Engineer: An arginine flanked by aromatic rings stands out on one helix of this site. The target is a Sel1 repeat family protein from Acinetobacter, possibly a single domain of it, and the binder is an antibody Fv, numbered sequentially along each chain.

Target: MEQDYVKGTEYLKKAAEMKWPDAMYDLAVSYERGVYVSKNQKKAFLLYLQSALRGSSEAVYEVSRCYYFGIGTRKNKVLGAIWYDRAEELGCVRNDD

Starting design: VH: EVQLVESGGGLVQPGGSLRLSCVASGLTISSYVMSWVRQAPGKGLEWVSAISPTGRNTYYSDSVKGRFTISRDSSMNTLYLQMDSLRVEDTAVYFCARNREPPRRFRSYPFIGFDYWGQGTLVTVSS VL: QSVVTQPPSVSAAPGQKVTISCSGGSFKFFSPGVSWYQQLPGTAPKLLIYDNSKRASGIPDRFSGSKSGTSATLDITGLQTGDEADYYCGTADPIGDSYVFGGGTKLTVL

Backbone model:
Amino acid sequence: MEQDYVKGTEYLKKAAEMKWPDAMYDLAVSYERGVYVSKNQKKAFLLYLQSALRGSSEAVYEVSRCYYFGIGTRKNKVLGAIWYDRAEELGCVRNDD
Amino acid sequence: EVQLVESGGGLVQPGGSLRLSCVASGLTISSYVMSWVRQAPGKGLEWVSAISPTGRNTYYSDSVKGRFTISRDSSMNTLYLQMDSLRVEDTAVYFCARNREPPRRFRSYPFIGFDYWGQGTLVTVSS
Amino acid sequence: QSVVTQPPSVSAAPGQKVTISCSGGSFKFFSPGVSWYQQLPGTAPKLLIYDNSKRASGIPDRFSGSKSGTSATLDITGLQTGDEADYYCGTADPIGDSYVFGGGTKLTVL
Repeated sequence: MEQDYVKGTEYLKKAAEMKWPDAMYDLAVSYERGVYVSKNQKKAFLLYLQSALRGSSEAVYEVSRCYYFGIGTRKNKVLGAIWYDRAEELGCVRNDD
Repeated sequence: EVQLVESGGGLVQPGGSLRLSCVASGLTISSYVMSWVRQAPGKGLEWVSAISPTGRNTYYSDSVKGRFTISRDSSMNTLYLQMDSLRVEDTAVYFCARNREPPRRFRSYPFIGFDYWGQGTLVTVSS
Repeated sequence: QSVVTQPPSVSAAPGQKVTISCSGGSFKFFSPGVSWYQQLPGTAPKLLIYDNSKRASGIPDRFSGSKSGTSATLDITGLQTGDEADYYCGTADPIGDSYVFGGGTKLTVL
């Protein structure tokens, strides 16, 4: 169980080095929460941002959240709102069901 | 059948300590985020603590930080809550609960709700 | 941290419909979904609704949930005396490191 998670993290790091947006997103989550890597919210934010810029619409939502609450970056609700509007345009947020 | 069975509750004086246990059957606790949720007599539900599937990440409500420690023993399929420096306001029924796995778009949220609950164990903190 | 508000009580007759509300500012932005829990007298809570409107396994379709803006609702139709319980809404904190329940709503079936 733990060995499988460690091997999975190694594969994820290699995929992120090839700038695959979904791999960057997953690695960002690992750094935000300290899963199999030491917690590093600054690195998490940069990975979310790189993932978003390379086409991950899910990462656009996370960039918005990071700015809005100051997760790995200086808190900036204005930038948070701008990125939120973009995530909503991409269909990545659920306000209502 | 999934079952979560809490034990270890009882009467303790303020400043004292207790350790709660939650034995799981029909699920493997090391595959899920697991939580403690409490309910003071006649009051609402309050989330207390959570632990990640690997045990590397722990989360605490502000009301218990520094006093409570969540842990688990995977070989015994058991979740624990060590409660130190107990206060009268910690008096409650303590429930063990399994957290739902978040959907892909919300996987940055480590826990988003509770889909199985134990029946609870009563902790009374009184002089 | 976040305040989630529910009415303290609601009541209706058997066979009727009741709506229980749950509101908070965090529902509008960065909500990962609202859940509803039923707690029958003297028992543990049970999950009814997750992800705003999805029913948990075994929950009949007379229980339904929805969310709009900063508000979520639980609708119960065809009320039965066995529905008399406390009902809680809940959601994860927007930062993702805690969970918040509403204060609970006592449903009385008259």

Analyst: That arginine is target R65, and heavy-chain Y109 and light-chain F30 both rest against it. Every structure and binding effect we discuss is computed, not measured.

Engineer: What happens with heavy-chain R107F plus light-chain F29V and D51R?

Analyst: This mutant is predicted to bind far worse than the start. Heavy-chain R107 lies against target Y25 and forms salt bridges with D26 and E58, which phenylalanine cannot make. That is a plausible cost, but the mutant has no reliable pose, and the light-chain changes may contribute.

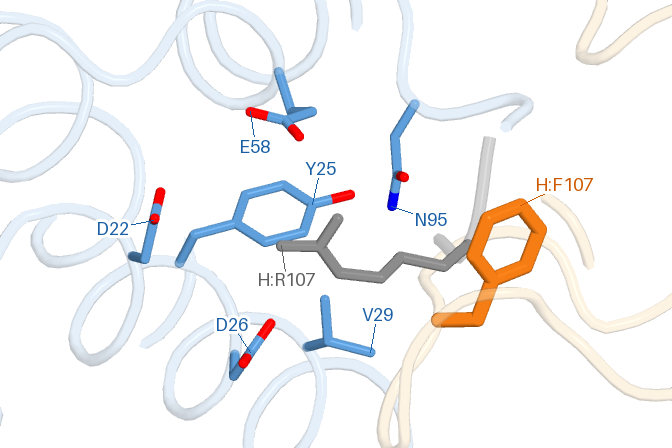
Heavy-chain R107F, with the old side chain gray, the new one orange, and target residues including Y25, D26 and E58 blue. Only one of the repeated predictions is pictured each time, with dashes for its possible hydrogen bonds; the text counts only contacts that most of the models share.

Engineer: And heavy-chain R105N with light-chain F30N and G96Q?

Analyst: They are expected to reduce affinity sharply. Light-chain F30 nestles among target Y61, S64, R65, Y68, F69 and Y84, while heavy-chain R105 hydrogen-bonds to the backbone of target G91 and C92. Asparagine probably replaces neither the ring nor the long reach, though the new contacts are uncertain.

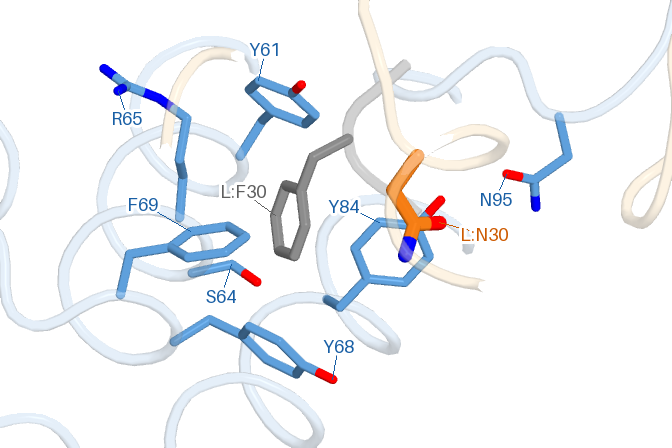
Light-chain F30N, laid onto the earlier pose, with target Y61, R65, F69 and Y84.

Engineer: How about heavy-chain Y109D and light-chain D51E?

Analyst: Predicted binding is about the same, so the start remains the working design. Heavy-chain Y109 hydrogen-bonds to target Y61, whereas the aspartate forms a salt bridge with target R94. Heavy-chain F106 also gains packing nearby, so gains may offset losses. Light-chain position 51 only grazes target D97 either way.

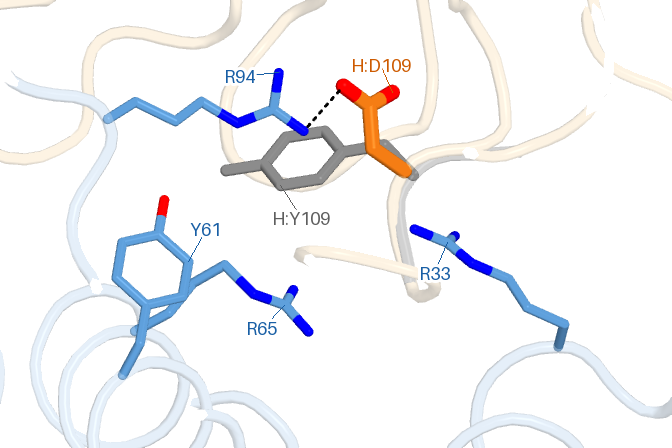
Heavy-chain Y109D with target Y61, R65 and R94.

Engineer: What about heavy-chain R104Y and R107L with light-chain S31D?

Analyst: That combination is predicted to weaken binding greatly. Between them, the arginines pair with target D22, D26 and E58. No dependable pose emerges, but removing positive charge from this acidic patch is a likely cause.

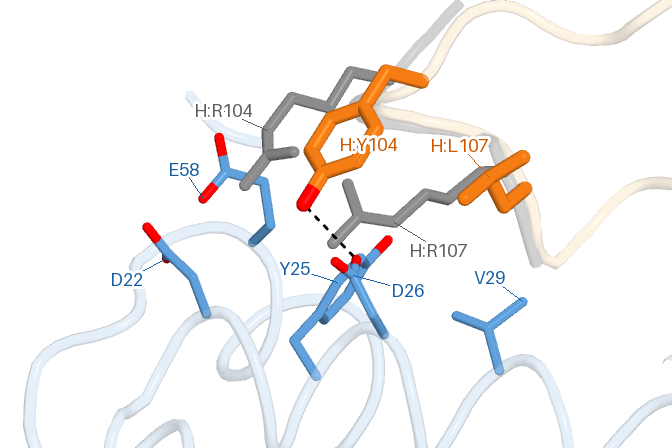
Heavy-chain R104Y and R107L with target D22, D26 and E58.

Engineer: What do light-chain F29K and P94G do?

Analyst: They are expected to enhance affinity greatly, and both enter the working design. The lysine keeps the phenylalanine's contact with target Y84 and adds Y68, perhaps because a long, positively charged side chain suits aromatic faces. The glycine trades proline's packing against target F69 for a backbone hydrogen bond to R65. Neither change can take the credit alone.

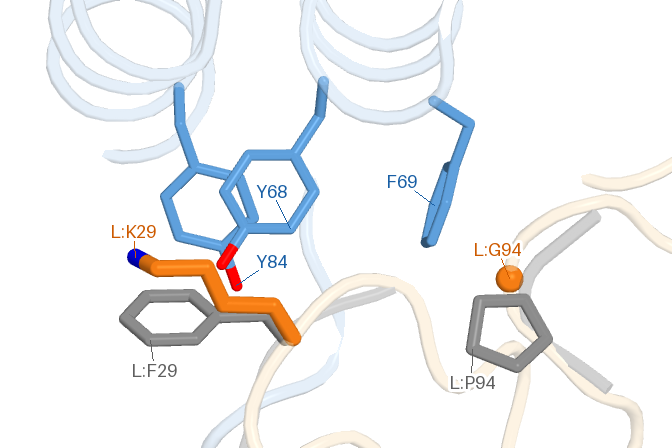
Light-chain F29K and P94G with target Y68, F69 and Y84.

Engineer: From there, what about heavy-chain R56L and S108H with light-chain G94P?

Analyst: The mutant is predicted to bind much worse. Heavy-chain S108 hydrogen-bonds to target E62 and, through its backbone, to R33. Histidine may be too bulky there, although no trustworthy pose is available to show it.

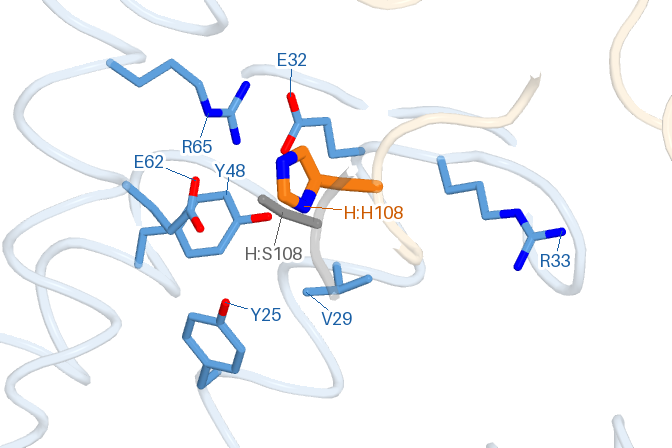
Heavy-chain S108H with target R33, E62 and R65.

Engineer: And heavy-chain R56L and Y109H with light-chain G94P?

Analyst: Affinity is expected to fall steeply. The histidine loses tyrosine's hydrogen bond and packing with target Y61, and the leucine only brushes target Y36. The proline regains target F69, but the pose shifts and heavy-chain R107 loses its salt bridge to target E58.

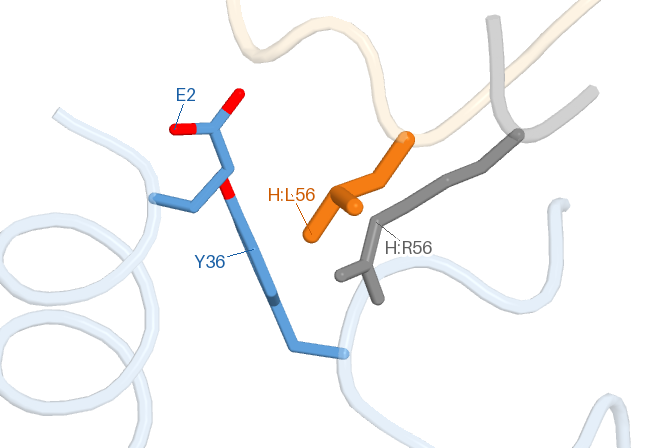
Heavy-chain R56L with target E2 and Y36.

Engineer: What if heavy-chain S108H and Y109H come together?

Analyst: The pair is predicted to weaken binding severely. The original serine and tyrosine engage target R33, Y61, E62 and R65. The mutant cannot be placed with confidence, so disruption of that network is an inference.

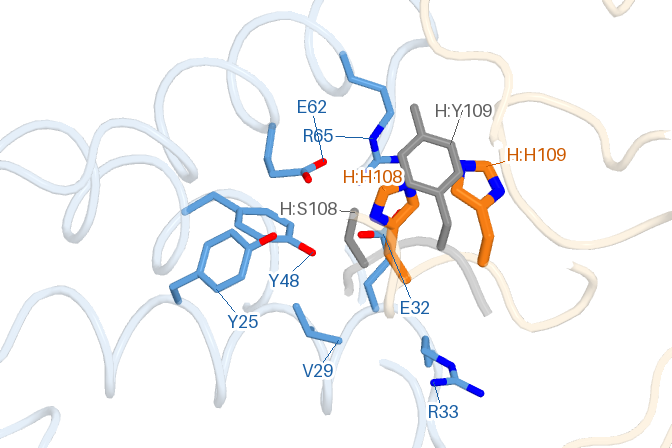
Heavy-chain S108H and Y109H with target R33, E62 and R65.

Engineer: How do heavy-chain R56L and light-chain K28I fare?

Analyst: Expected affinity is essentially unchanged, and the working design stays. The arginine rests on target Y36 and the lysine skims Y84 and N95, while neither replacement holds a steady contact. Elsewhere, light-chain F30 gains a backbone hydrogen bond to target Y61 as light-chain N52 lets go of target D97, possibly an even trade.

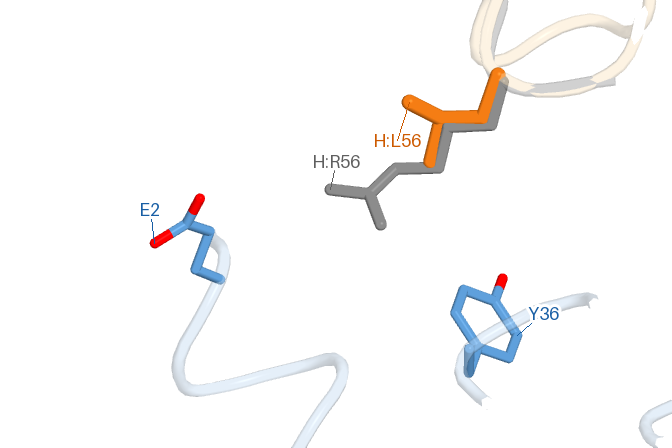
Heavy-chain R56L shown with target E2 and Y36.

Engineer: What about heavy-chain T54N and S108H?

Analyst: These are expected to reduce affinity substantially, and no convincing pose results. Heavy-chain T54 hardly reaches target Y36, so disturbing the serine's bonds to target R33 and E62 seems the likelier cause.

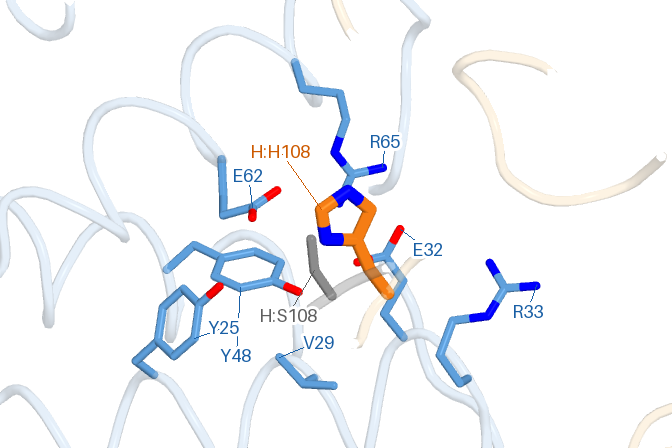
Heavy-chain S108H with target V29, R33 and E62.

Engineer: And heavy-chain R56L with S108H?

Analyst: This mutant is predicted to bind far worse. The histidine does hydrogen-bond to target E62 and R65, but the pose shifts, and target Y61 loses both its packing with heavy-chain F106 and its hydrogen bond to heavy-chain Y109. Fitting the larger ring appears to cost its neighbours their contacts.

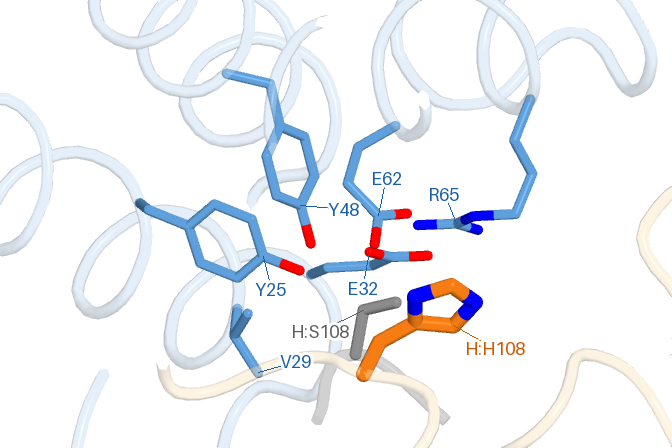
Heavy-chain S108H with target E32, E62 and R65.

Engineer: What comes of heavy-chain S108R with light-chain K29R and F30W?

Analyst: Much weaker binding is predicted. Heavy-chain R108 gains a salt bridge to target E32 but sits near the like charges of R33 and R65, and heavy-chain F106 and Y109 lose target Y61. The tryptophan keeps most of phenylalanine's contacts, though not target Y61, and light-chain R29 lacks the packing with target Y68. Any of these could matter.

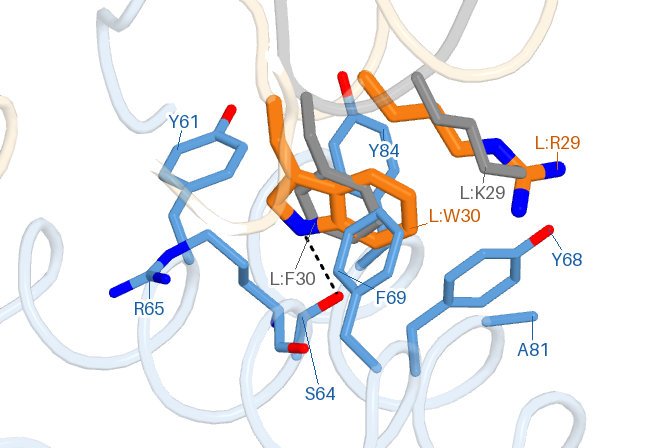
Light-chain F30W and K29R with target Y61, S64, Y68 and Y84.

Engineer: How about heavy-chain R56L and light-chain S31A?

Analyst: They are expected to reduce affinity. The arginine's packing against target Y36 and the serine's faint touch on Y61 disappear, as does light-chain K67's hydrogen bond to the backbone of target N95. These modest losses don't clearly explain the result.

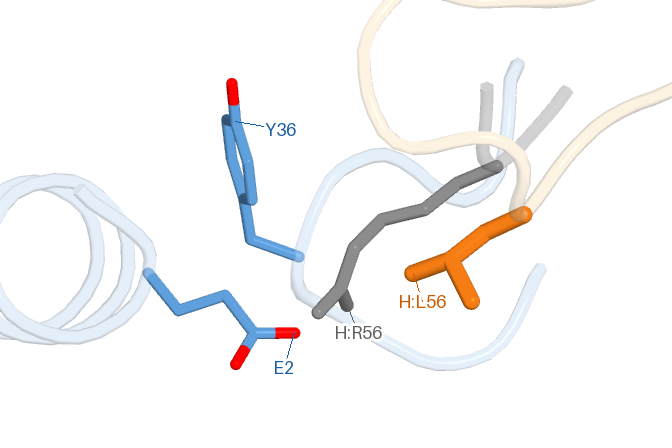
Heavy-chain R56L alongside target E2 and Y36.

Engineer: And heavy-chain R56I with light-chain N52I and G94P?

Analyst: That set is predicted to weaken binding markedly. Heavy-chain I56 meets target V37 and S38 instead of Y36. Light-chain I52 lies against target D96 and cannot make asparagine's hydrogen bond to D97. Heavy-chain Y109 also loses target Y61, which may help outweigh the proline's renewed packing with target F69.

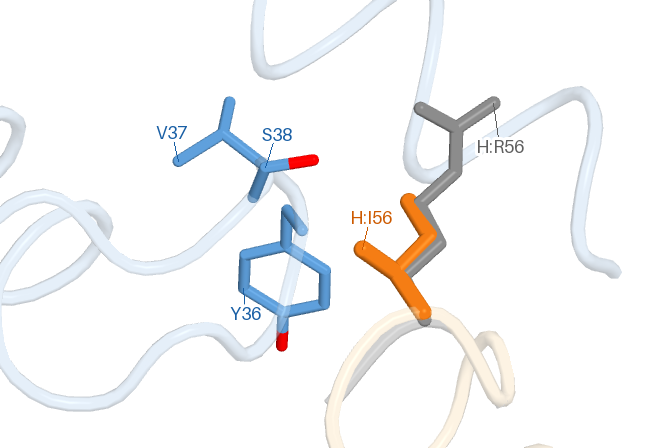
Heavy-chain R56I, with the old binder laid onto the new pose, and target Y36, V37 and S38.

Engineer: What about heavy-chain R56L with light-chain K28I and G94P?

Analyst: This mutant is predicted to bind better and becomes the working design. The leucine keeps the contact with target Y36, while the isoleucine has no steady partner. The proline retains glycine's backbone hydrogen bond to target R65 and adds packing against F69, and heavy-chain R105 gains contacts with target Y25, G91 and C92. The other two changes are neutral without the proline, so it appears to help in this setting.

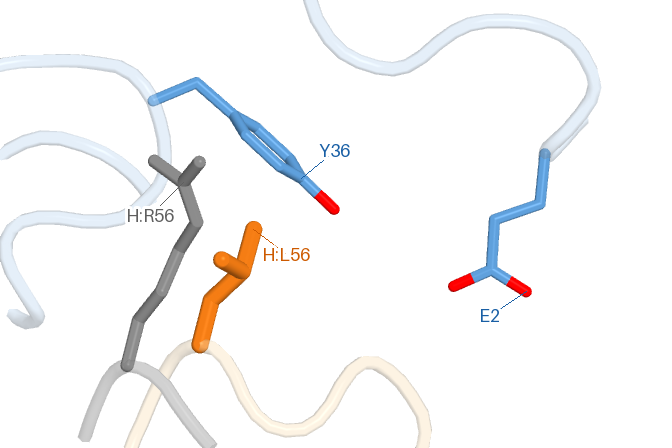
Heavy-chain R56L with target Y36 and E2.

Engineer: What do heavy-chain S108H and F111L do to that design?

Analyst: They are expected to reduce affinity greatly. The serine's hydrogen bonds to target R33, E62 and R65 give way to histidine packing against V29, and heavy-chain R104 loses its salt bridge to target D22. Heavy-chain position 111 has no steady target contact before or after.

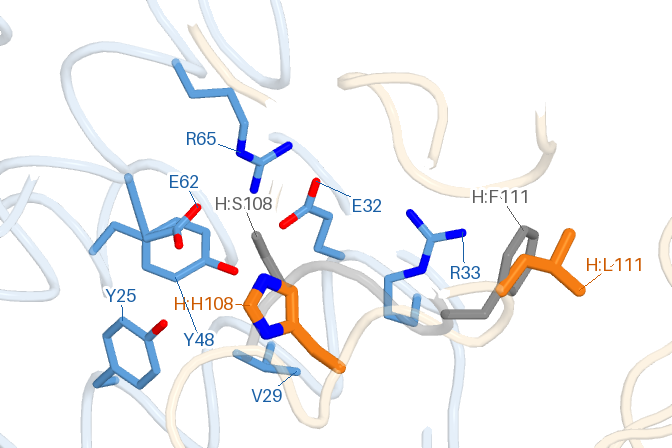
Heavy-chain S108H and F111L with target V29, R33, E62 and R65.

Engineer: And heavy-chain T54N with S108H on this working design?

Analyst: Binding is predicted to be far weaker. The asparagine loses threonine's contact with target Y5. The histidine presses against target V29, E32 and R65 and hydrogen-bonds to R65, but the bonds to target R33 and E62 are gone, along with the salt bridge from heavy-chain R104 to target D22.

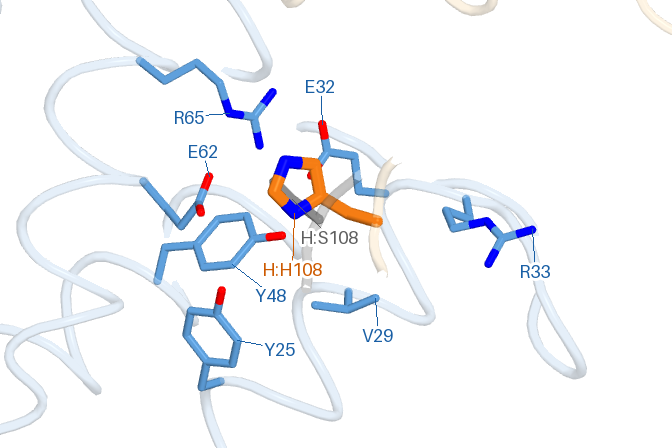
Heavy-chain S108H with target V29, E32 and R65.

Engineer: Which design comes out best overall?

Analyst: The one carrying heavy-chain R56L and light-chain K28I and F29K, with light-chain P94 restored. It is predicted to bind far better than the start, with moderate confidence in the modelled interface.

Final design: VH: EVQLVESGGGLVQPGGSLRLSCVASGLTISSYVMSWVRQAPGKGLEWVSAISPTGLNTYYSDSVKGRFTISRDSSMNTLYLQMDSLRVEDTAVYFCARNREPPRRFRSYPFIGFDYWGQGTLVTVSS VL: QSVVTQPPSVSAAPGQKVTISCSGGSFIKFSPGVSWYQQLPGTAPKLLIYDNSKRASGIPDRFSGSKSGTSATLDITGLQTGDEADYYCGTADPIGDSYVFGGGTKLTVL

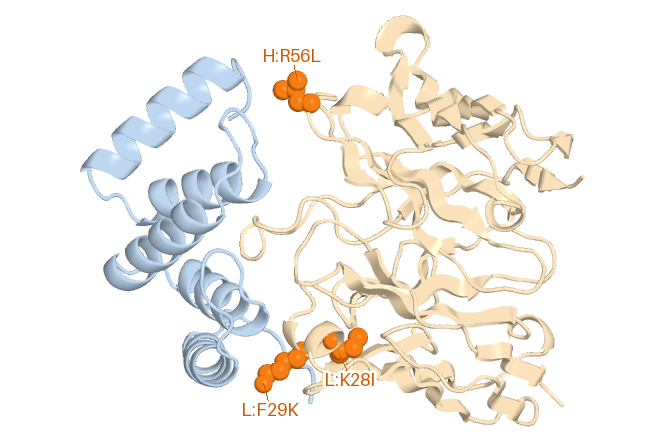
The final complex, with the target pale blue, the binder pale orange and side chains that differ from the start as orange spheres.

Engineer: So what does this target want from a binder?

Analyst: The predictions favor arginines at heavy-chain 104 and 107, facing the acidic patch around target D22 and D26, and another at heavy-chain 105, reaching the backbone of target G91 and C92. Heavy-chain 108 is best left as a small, hydrogen-bonding serine among target R33, E62 and R65. Aromatic rings at heavy-chain 106 and 109 cover target Y61, although aspartate at 109 appears tolerated when it finds target R94.

On the light chain, they favor F30 in the target's aromatic cluster, lysine at 29 against target Y84, and a residue at 94 whose backbone bonds to target R65, with proline also covering F69. Heavy-chain 56 and light-chain 28 seem more permissive.

Since the changes come in groups, the cautions are inferences: avoid removing the arginines at the acidic patch, replacing light-chain F30, or putting histidine at heavy-chain 109. Above all, avoid bulk at heavy-chain 108, where every mutant carrying histidine or arginine is predicted to bind far worse.